The target is a helix-turn-helix domain-containing protein from the Terrabacteria group of bacteria, and the sequence used may be just one domain of it.

Target sequence: MSTTMNPEKRRAELAHFLRNRRSRLAPTQVGLPEAGRRRTPGLRREEVATLANVSVTWYTWLEQGRDIKVSVPVLEGIGRCIIVP

The binder was an antibody Fv, starting from: VH: QVQLVQSGAEVKKPGASVKVSCRASGYSITTGSISWVRQAPGQGLEWMGWISANLNQADYSQKLQGRVTMTTDTSTNTVYMELRTLQSDDTAVYYCAREPVPNLPTLEYPGFDVWGQGTTVTVSS VL: DVVMTQSPLSLPVTLGQPASISCRSSQSLYYDDDGNYLNWFQQGPGQSPRRLIYKASNRDSGVPDRFSGSGSGTDFTLKISRVEAEDVGVYYCMQYLHPPITFGGGTKVEIK

In silico complex, binder last:
Amino acid sequence: MSTTMNPEKRRAELAHFLRNRRSRLAPTQVGLPEAGRRRTPGLRREEVATLANVSVTWYTWLEQGRDIKVSVPVLEGIGRCIIVP
Amino acid sequence: QVQLVQSGAEVKKPGASVKVSCRASGYSITTGSISWVRQAPGQGLEWMGWISANLNQADYSQKLQGRVTMTTDTSTNTVYMELRTLQSDDTAVYYCAREPVPNLPTLEYPGFDVWGQGTTVTVSS
Amino acid sequence: DVVMTQSPLSLPVTLGQPASISCRSSQSLYYDDDGNYLNWFQQGPGQSPRRLIYKASNRDSGVPDRFSGSGSGTDFTLKISRVEAEDVGVYYCMQYLHPPITFGGGTKVEIK
Repeated sequence: MSTTMNPEKRRAELAHFLRNRRSRLAPTQVGLPEAGRRRTPGLRREEVATLANVSVTWYTWLEQGRDIKVSVPVLEGIGRCIIVP
Repeated sequence: QVQLVQSGAEVKKPGASVKVSCRASGYSITTGSISWVRQAPGQGLEWMGWISANLNQADYSQKLQGRVTMTTDTSTNTVYMELRTLQSDDTAVYYCAREPVPNLPTLEYPGFDVWGQGTTVTVSS
Repeated sequence: DVVMTQSPLSLPVTLGQPASISCRSSQSLYYDDDGNYLNWFQQGPGQSPRRLIYKASNRDSGVPDRFSGSGSGTDFTLKISRVEAEDVGVYYCMQYLHPPITFGGGTKVEIK
């Protein structure tokens, strides 16, 4: 373990990272159409959940820093969906 | 077209276990998650937990932790819920319900868009 | 756990008249600018629940336009503009923002 951190703080930092990252992506940067009247800058939670093939409710709880089970492969899969090369 | 079809009614004695199946058609259970919700006679709805096949993860309500196990069989597109150490207050109708992952660009919205028909489990001495 | 309180518990309605069902949450269901994580379900006699409204105000496909949802934060309303015989049943609100998922106690709509 390279870092020993309070689990609640680690979850909060992950939640903050995920929110910040998706809020700065345009839909076209991840292969989505720039459609409709969007009130939210960046990607919606539903769009991230669809791209990562996870349930919207599960993703929303992850983004809130809730104490839910999540594996490193799942986190990496989500990260790949919201990171533009 | 998306359907969830559950196994038939069960009558059990206290201390036994029950395993209820929920077979999906019209979509793959490897997308999204399936929750189990129960309803005791004349009562409201109680969320028991959920399972996601693609995450290979299940989470259970704190009340039922230790007594419930949810599993999947992707080859038959089926989810199972097993409740152990049954007591009379476990008598209920048990529902499976889908939390979808929408296809882009037509987003489907969350929160149990499709429900199974329910499975009555009666626990009596 | 978030407590969802519905009122009234029983709602007898004359055919063709409006009906209004209240749902209150012990915590806010509004999250960021993504809206309210509150759904409404209808359960007919002997049937499984059916989703009517998602995210507080959006009608599901195939739901008649006489149903409408409104509200935000902690206070939500389901309205039926003109009640029909097929509308009898128990209506539940559900929150899915805060684990665990919780439901209101239900409102039984019946024709008087």

The site lay mostly on helices, with an aromatic region around Trp58 and Trp61, a charged one around Arg19, Arg45 and Glu46, and loops bearing Asn53 to Ser55 and Arg66 to Ser71. Binder residues carry H: for the heavy chain or L: for the light, numbered sequentially along each chain; target residues have no prefix. Every structure and binding outcome described here was computed, and none was measured.

## Variant 1: CDR-H1 and the CDR-L1 aspartates

H:Ser33Thr, L:Asp33Leu and L:Asp34Glu together left predicted affinity essentially unchanged. H:Thr33 only grazed Ser55, as the serine had. L:Leu33 replaced a hydrogen bond to Thr40 with nonpolar contact, while L:Glu34 lost the salt bridge to Arg45 and stayed near the like-charged Glu46. New contacts elsewhere may have offset these losses. The starting design remained the running best.

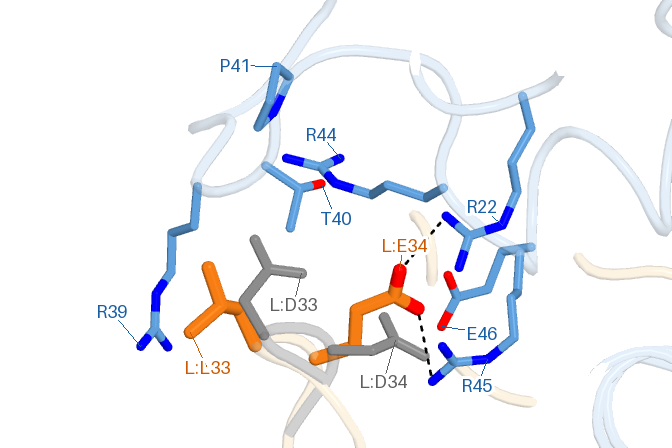
L:Asp34Glu and L:Asp33Leu near Thr40, Arg45 and Glu46, with old side chains gray, new ones orange and target residues blue. These views use one predicted model apiece and draw its polar contacts as dashes; some don't hold up in repeat predictions, and the text doesn't count them.

## Variant 2: Tyrosine in CDR-L3

Predicted affinity decreased with L:Ile101Tyr. The isoleucine had rested against Trp61, and the variant could not be placed reliably on the target. The larger ring may have lacked room in this setting, though no contacts were available to confirm it.

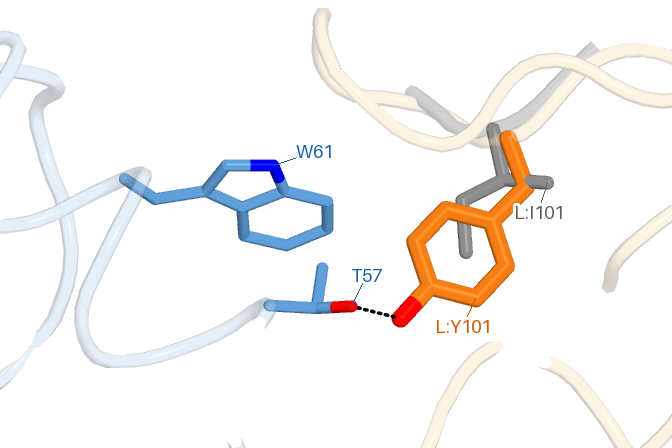
L:Ile101Tyr beside Thr57 and Trp61.

## Variant 3: Threonine in CDR-H1

H:Ser33Thr alone made no appreciable difference to predicted affinity and was not kept. Both side chains merely brushed Ser55, so the added methyl group apparently found little to do.

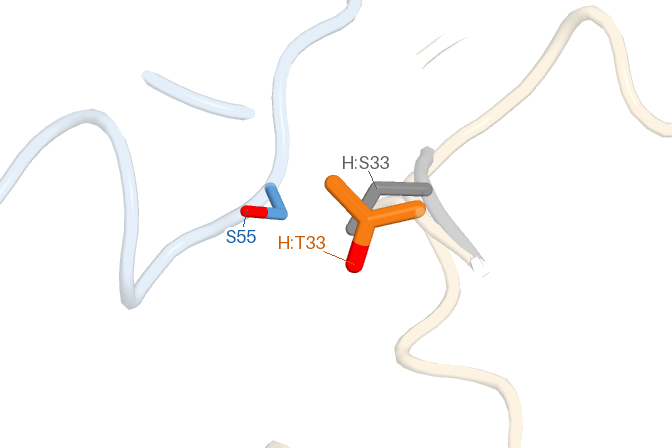
H:Ser33Thr beside Ser55.

## Variant 4: Two tyrosines

With H:Tyr109Asn and L:Tyr96Phe, predicted affinity held level. The asparagine in CDR-H3 gave up the tyrosine's contact with Glu46. In CDR-L3, L:Phe96 retained the backbone hydrogen bond to Trp61, which needs no side-chain hydroxyl, and also leaned on Thr57. The mutations may have cancelled out or each mattered little, and neither was carried forward.

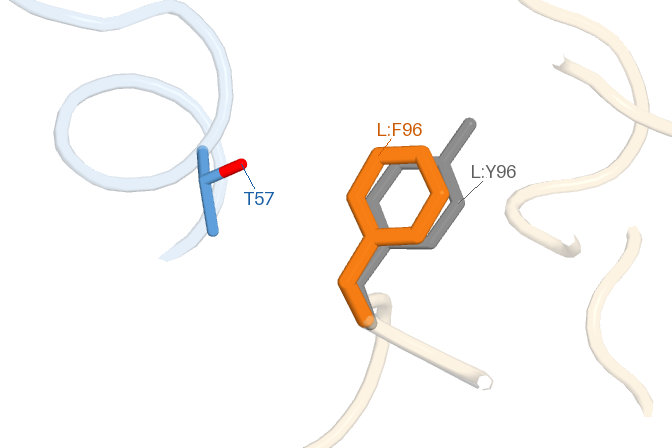
L:Tyr96Phe beside Thr57.

## Variant 5: CDR-H2 and CDR-H3

Combining H:Asn54Ile, H:Glu99Asn and H:Pro110Phe decreased predicted affinity sharply. The original residues had hydrogen-bonded to the Asn53 backbone, hydrogen-bonded to Thr57 and touched Val56, respectively. Isoleucine lacks a polar group, asparagine is shorter than glutamate, and phenylalanine is bulkier than proline. No dependable model of the complex emerged, and the loss could not be assigned to any one mutation.

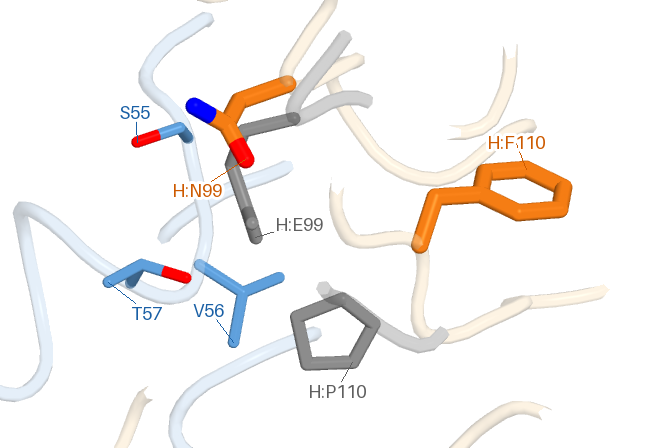
H:Glu99Asn and H:Pro110Phe near Ser55, Val56 and Thr57.

## Variant 6: Charges in CDR-H3 and CDR-L1

The pair H:Tyr109Arg and L:Asp33Ser had no clear effect on predicted affinity and was set aside. Contacts with Glu46 and Thr40 disappeared, and neither new residue found a lasting partner, although arginine could in principle pair with glutamate. The old contacts therefore seemed dispensable.

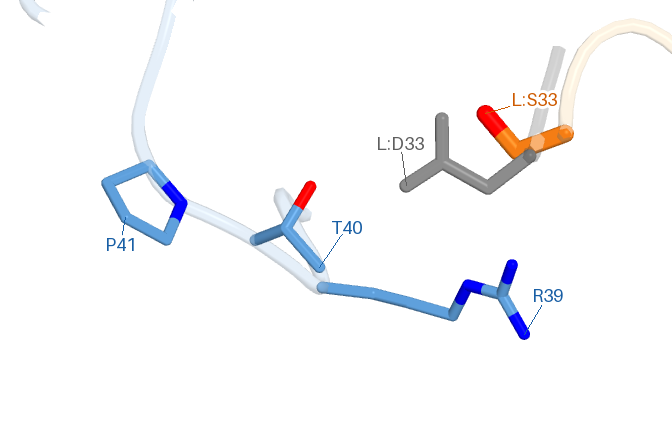
L:Asp33Ser near Arg39, Thr40 and Pro41.

## Variant 7: A longer amide in CDR-H2

H:Asn54Gln decreased predicted affinity. Asparagine had hydrogen-bonded to the backbone of Asn53, and glutamine carries the same amide one carbon farther out. That extra reach may have suited the loop poorly, but the variant's binding geometry was too uncertain to tell.

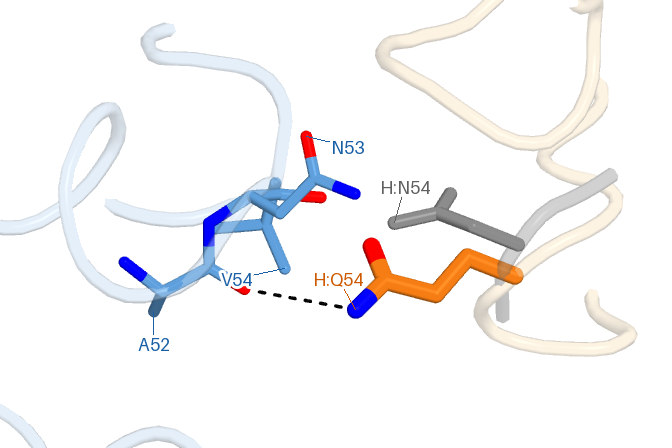
H:Asn54Gln beside Ala52, Asn53 and Val54.

## Variant 8: Lysine in CDR-H1

A decrease in predicted affinity followed H:Ser33Lys. Serine had sat at the edge of Ser55, and the lysine variant had no trustworthy bound arrangement. Since threonine was tolerated, the length or charge of lysine was the likely difficulty.

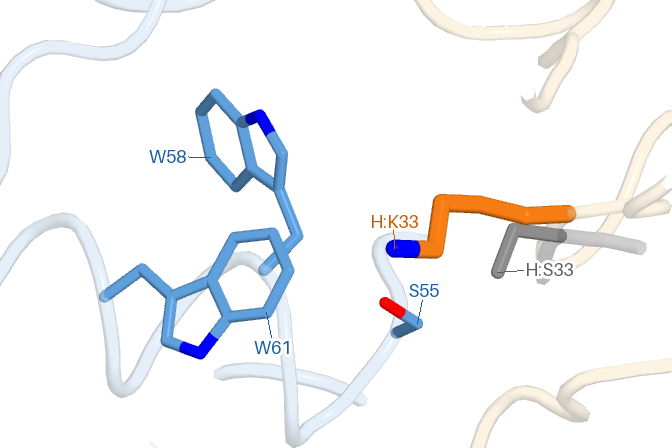
H:Ser33Lys near Ser55, Trp58 and Trp61.

## Variant 9: Aromatics in CDR-H2 and CDR-L3

H:Leu55Tyr with L:Tyr96Phe increased predicted affinity greatly, making this variant the running best. Leucine had lain against Val54, Trp58 and Val74. Tyrosine gave up Trp58, reached Pro73 and hydrogen-bonded to the Ala52 backbone, suiting a nonpolar patch with a polar rim. L:Phe96 again added contact with Thr57.

Nearby, H:Gly32 took over from H:Asn54 in bonding to Asn53, and H:Gln57 bonded to Ser71. Variant 4 had gained nothing overall with L:Phe96, which pointed toward H:Tyr55, although neither mutation was tested alone.

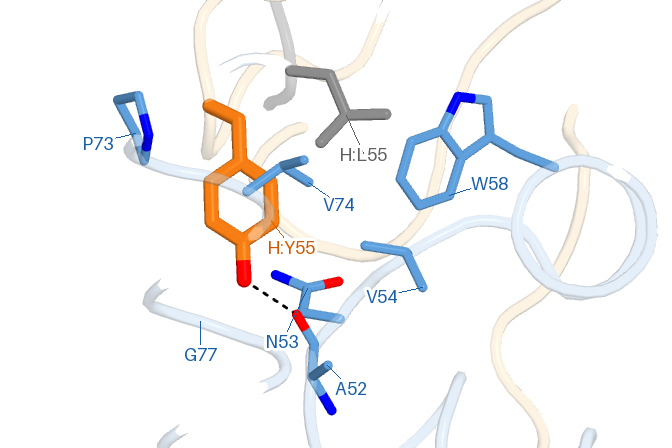
H:Leu55Tyr among Ala52, Val54, Trp58, Pro73 and Val74.

## Variant 10: CDR-H3, CDR-L1 and CDR-L3

When H:Leu107Trp, L:Asp33Asn and L:Leu97Asn were added, predicted affinity increased, and all three were carried forward. H:Trp107 reached Arg44, whereas leucine had made no persistent contact; an indole offers a broad face for arginine to lie on. L:Leu97 had bonded to Trp61 and Gln64 through its backbone, while L:Asn97 used its side chain for Gln64 and its backbone for Arg66.

L:33 engaged the target neither before nor after. Elsewhere, H:Tyr109 gained a hydrogen bond to Thr57. The individual contributions remained unresolved.

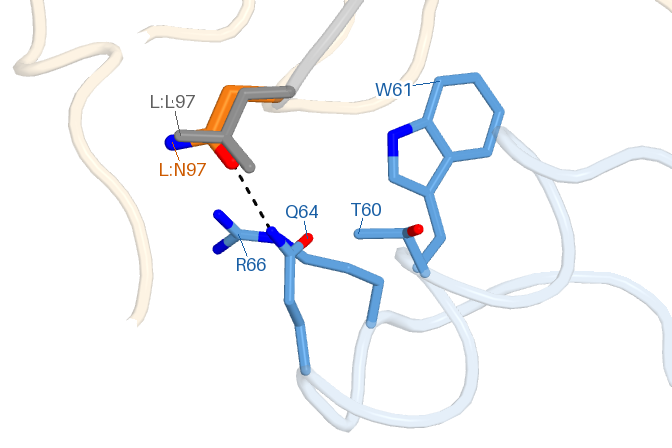
L:Leu97Asn near Thr60, Trp61, Gln64 and Arg66.

## Variant 11: Across the heavy-chain loops

Predicted affinity stayed about the same with H:Ser33Gly, H:Ser52Leu and H:Pro105Leu, so the running best stood. H:Leu52 met Val54, Ser55 and Trp58, which serine had not held, and H:Gly33 still skimmed Ser55. However, H:Leu105 lost the proline's contact with Ala35, and backbone hydrogen bonds from CDR-H1 to Asn53 vanished. Gains and losses plausibly balanced.

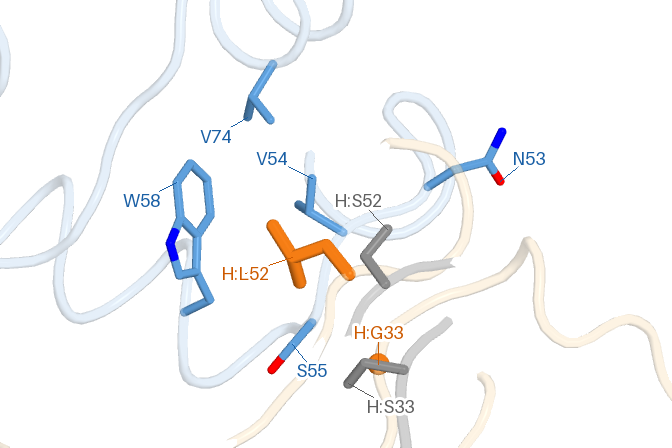
H:Ser52Leu and H:Ser33Gly near Asn53, Val54, Ser55 and Trp58.

## Variant 12: Threonine in CDR-L3

L:Ile101Thr brought a large decrease in predicted affinity. Threonine still touched Trp61, while H:Tyr109 lost its bond to Thr57 and other contacts appeared. These shifts did not readily explain so large a drop, though a smaller, more polar side chain may have covered the indole less well.

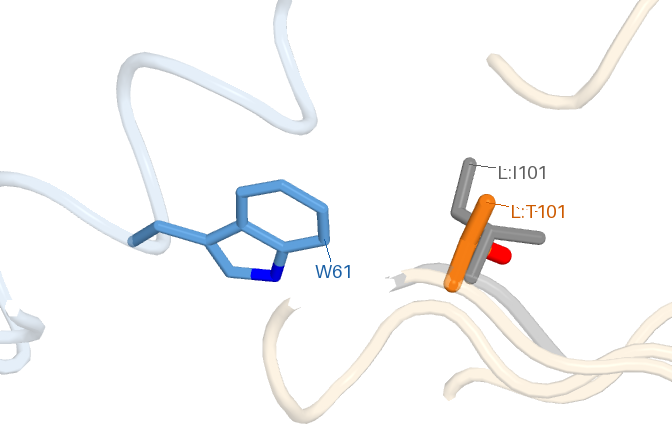
L:Ile101Thr beside Trp61.

## Variant 13: Arginine in CDR-L1

On introducing L:Tyr31Arg, predicted affinity decreased steeply. The tyrosine had spanned Arg45, Thr60 and Gln64, but arginine retained only Gln64, and neighboring L:Asp32 lost its salt bridge to Arg45. Losing the ring probably hurt, perhaps compounded by placing positive charge near the target's arginines.

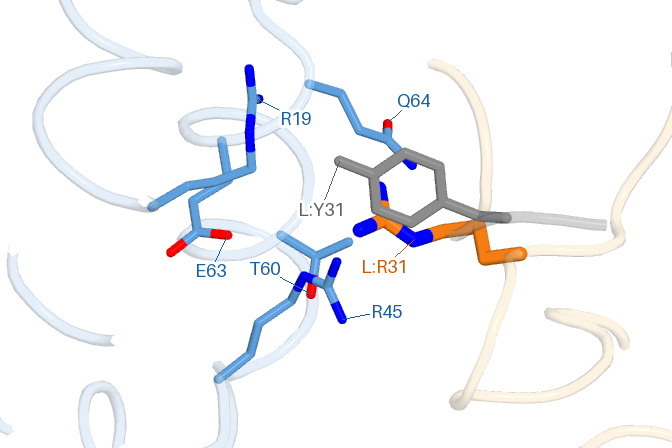
L:Tyr31Arg among Arg19, Arg45, Thr60, Glu63 and Gln64.

## Variant 14: Tyrosine in CDR-L3 again

L:Ile101Tyr, now made on the design from variant 10, increased predicted affinity and became part of the running best. Tyrosine preserved the isoleucine's contact with Trp61 and both touched and hydrogen-bonded to Thr57, while H:Glu99 released its own bond to that residue.

The same mutation had been unfavorable in the starting design. The intervening mutations, including nearby L:Phe96 and L:Asn97, may have adjusted the interface enough to accommodate the ring.

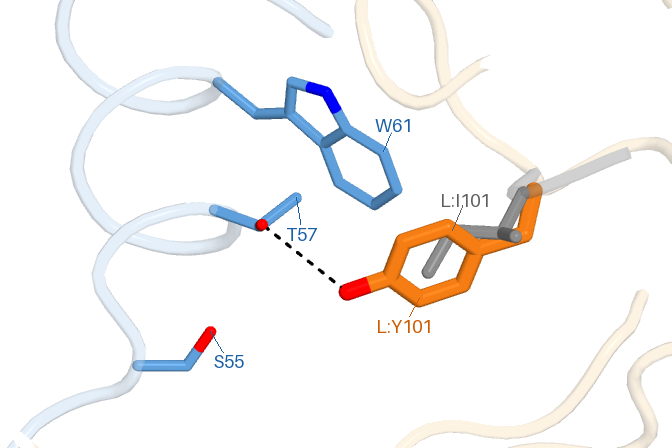
L:Ile101Tyr near Ser55, Thr57 and Trp61.

## Variant 15: Aspartate in CDR-L1

L:Tyr31Asp decreased predicted affinity substantially. Aspartate formed salt bridges with Arg19 and Arg45 but abandoned the ring's snug contact with Arg45, Thr60 and Gln64. Heavy-chain backbone bonds to Asn53 and Lys69 were also lost. With either charge proving unfavorable here, the aromatic surface appeared to matter more than charge complementarity.

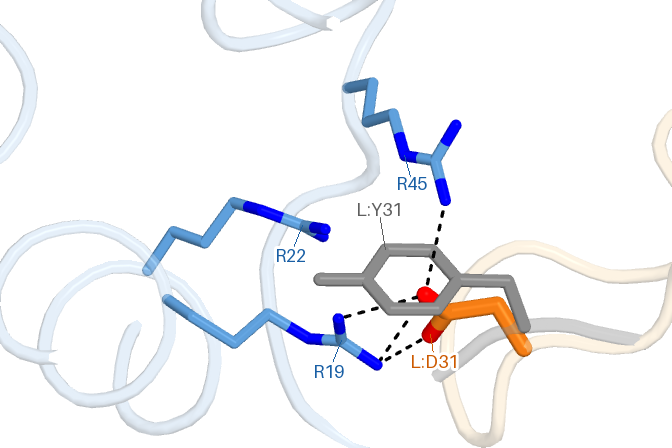
L:Tyr31Asp near Arg19, Arg22 and Arg45, with the old binder laid onto the new pose.

## Variant 16: Polar residues in three loops

H:Gln57Glu, H:Glu99Tyr and L:Asp32Trp together produced a marked decrease in predicted affinity. The replaced residues had hydrogen-bonded to Ser71, hydrogen-bonded to Ser55 and formed salt bridges with Arg19 and Arg45, respectively. Glutamate lacks glutamine's donor group, and both aromatics exchanged negative charge for bulk. The complex could not be modelled with confidence, leaving the responsible mutation unknown.

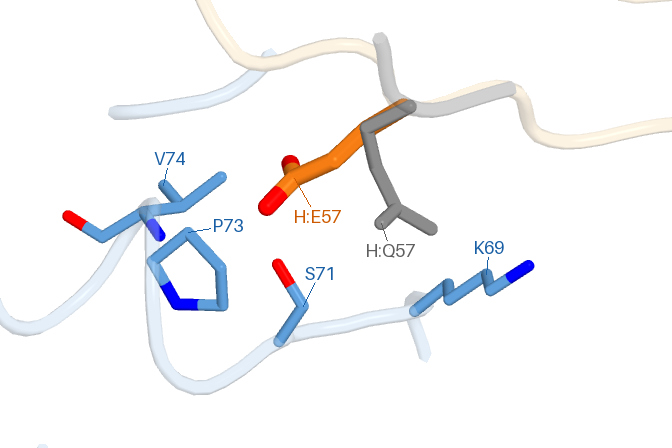
H:Gln57Glu near Lys69, Ser71, Pro73 and Val74, with the variant laid onto the earlier design's pose.

## The resulting design

Variant 14 was the best overall, with a confidently modelled interface and a large increase in predicted affinity over the start. It carried H:Leu55Tyr, H:Leu107Trp, L:Asp33Asn, L:Tyr96Phe, L:Leu97Asn and L:Ile101Tyr.

Final sequence: VH: QVQLVQSGAEVKKPGASVKVSCRASGYSITTGSISWVRQAPGQGLEWMGWISANYNQADYSQKLQGRVTMTTDTSTNTVYMELRTLQSDDTAVYYCAREPVPNLPTWEYPGFDVWGQGTTVTVSS VL: DVVMTQSPLSLPVTLGQPASISCRSSQSLYYDNDGNYLNWFQQGPGQSPRRLIYKASNRDSGVPDRFSGSGSGTDFTLKISRVEAEDVGVYYCMQFNHPPYTFGGGTKVEIK

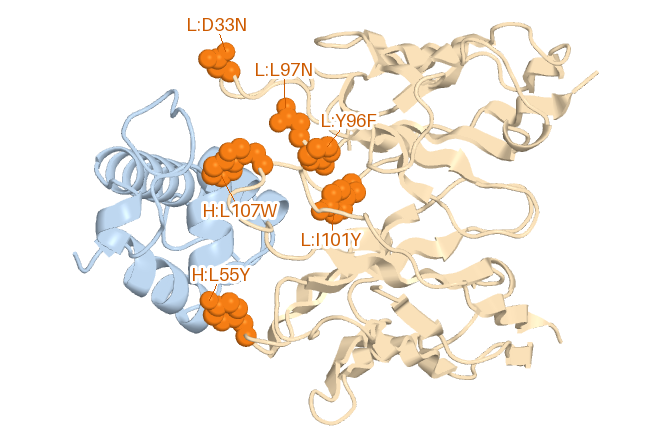
The final complex, with the target pale blue, the binder pale orange and side chains that differ from the start as orange spheres.

## What the target asks of a binder

The predictions favored aromatic side chains with well-placed polar groups. The clearest cases were L:Tyr31 across Arg45, Thr60 and Gln64, and L:Tyr101 against Thr57 and Trp61, the latter only after other mutations were present. As parts of combinations, they also favored H:Tyr55 on the Val54, Pro73 and Val74 patch, L:Phe96 at Thr57, H:Trp107 at Arg44 and L:Asn97 at Gln64. H:Trp50 against Trp58 and Trp61 was never varied, and the acidic L:Asp32 and L:Asp34 beside Arg45 were never changed alone.

L:33 and H:109 tolerated varied side chains, and H:33 accepted small ones. The predictions argued against lysine at H:33, replacing H:Asn54 with glutamine, shrinking L:101 to threonine, and trading the ring at L:31 for a charge, even one that formed new salt bridges.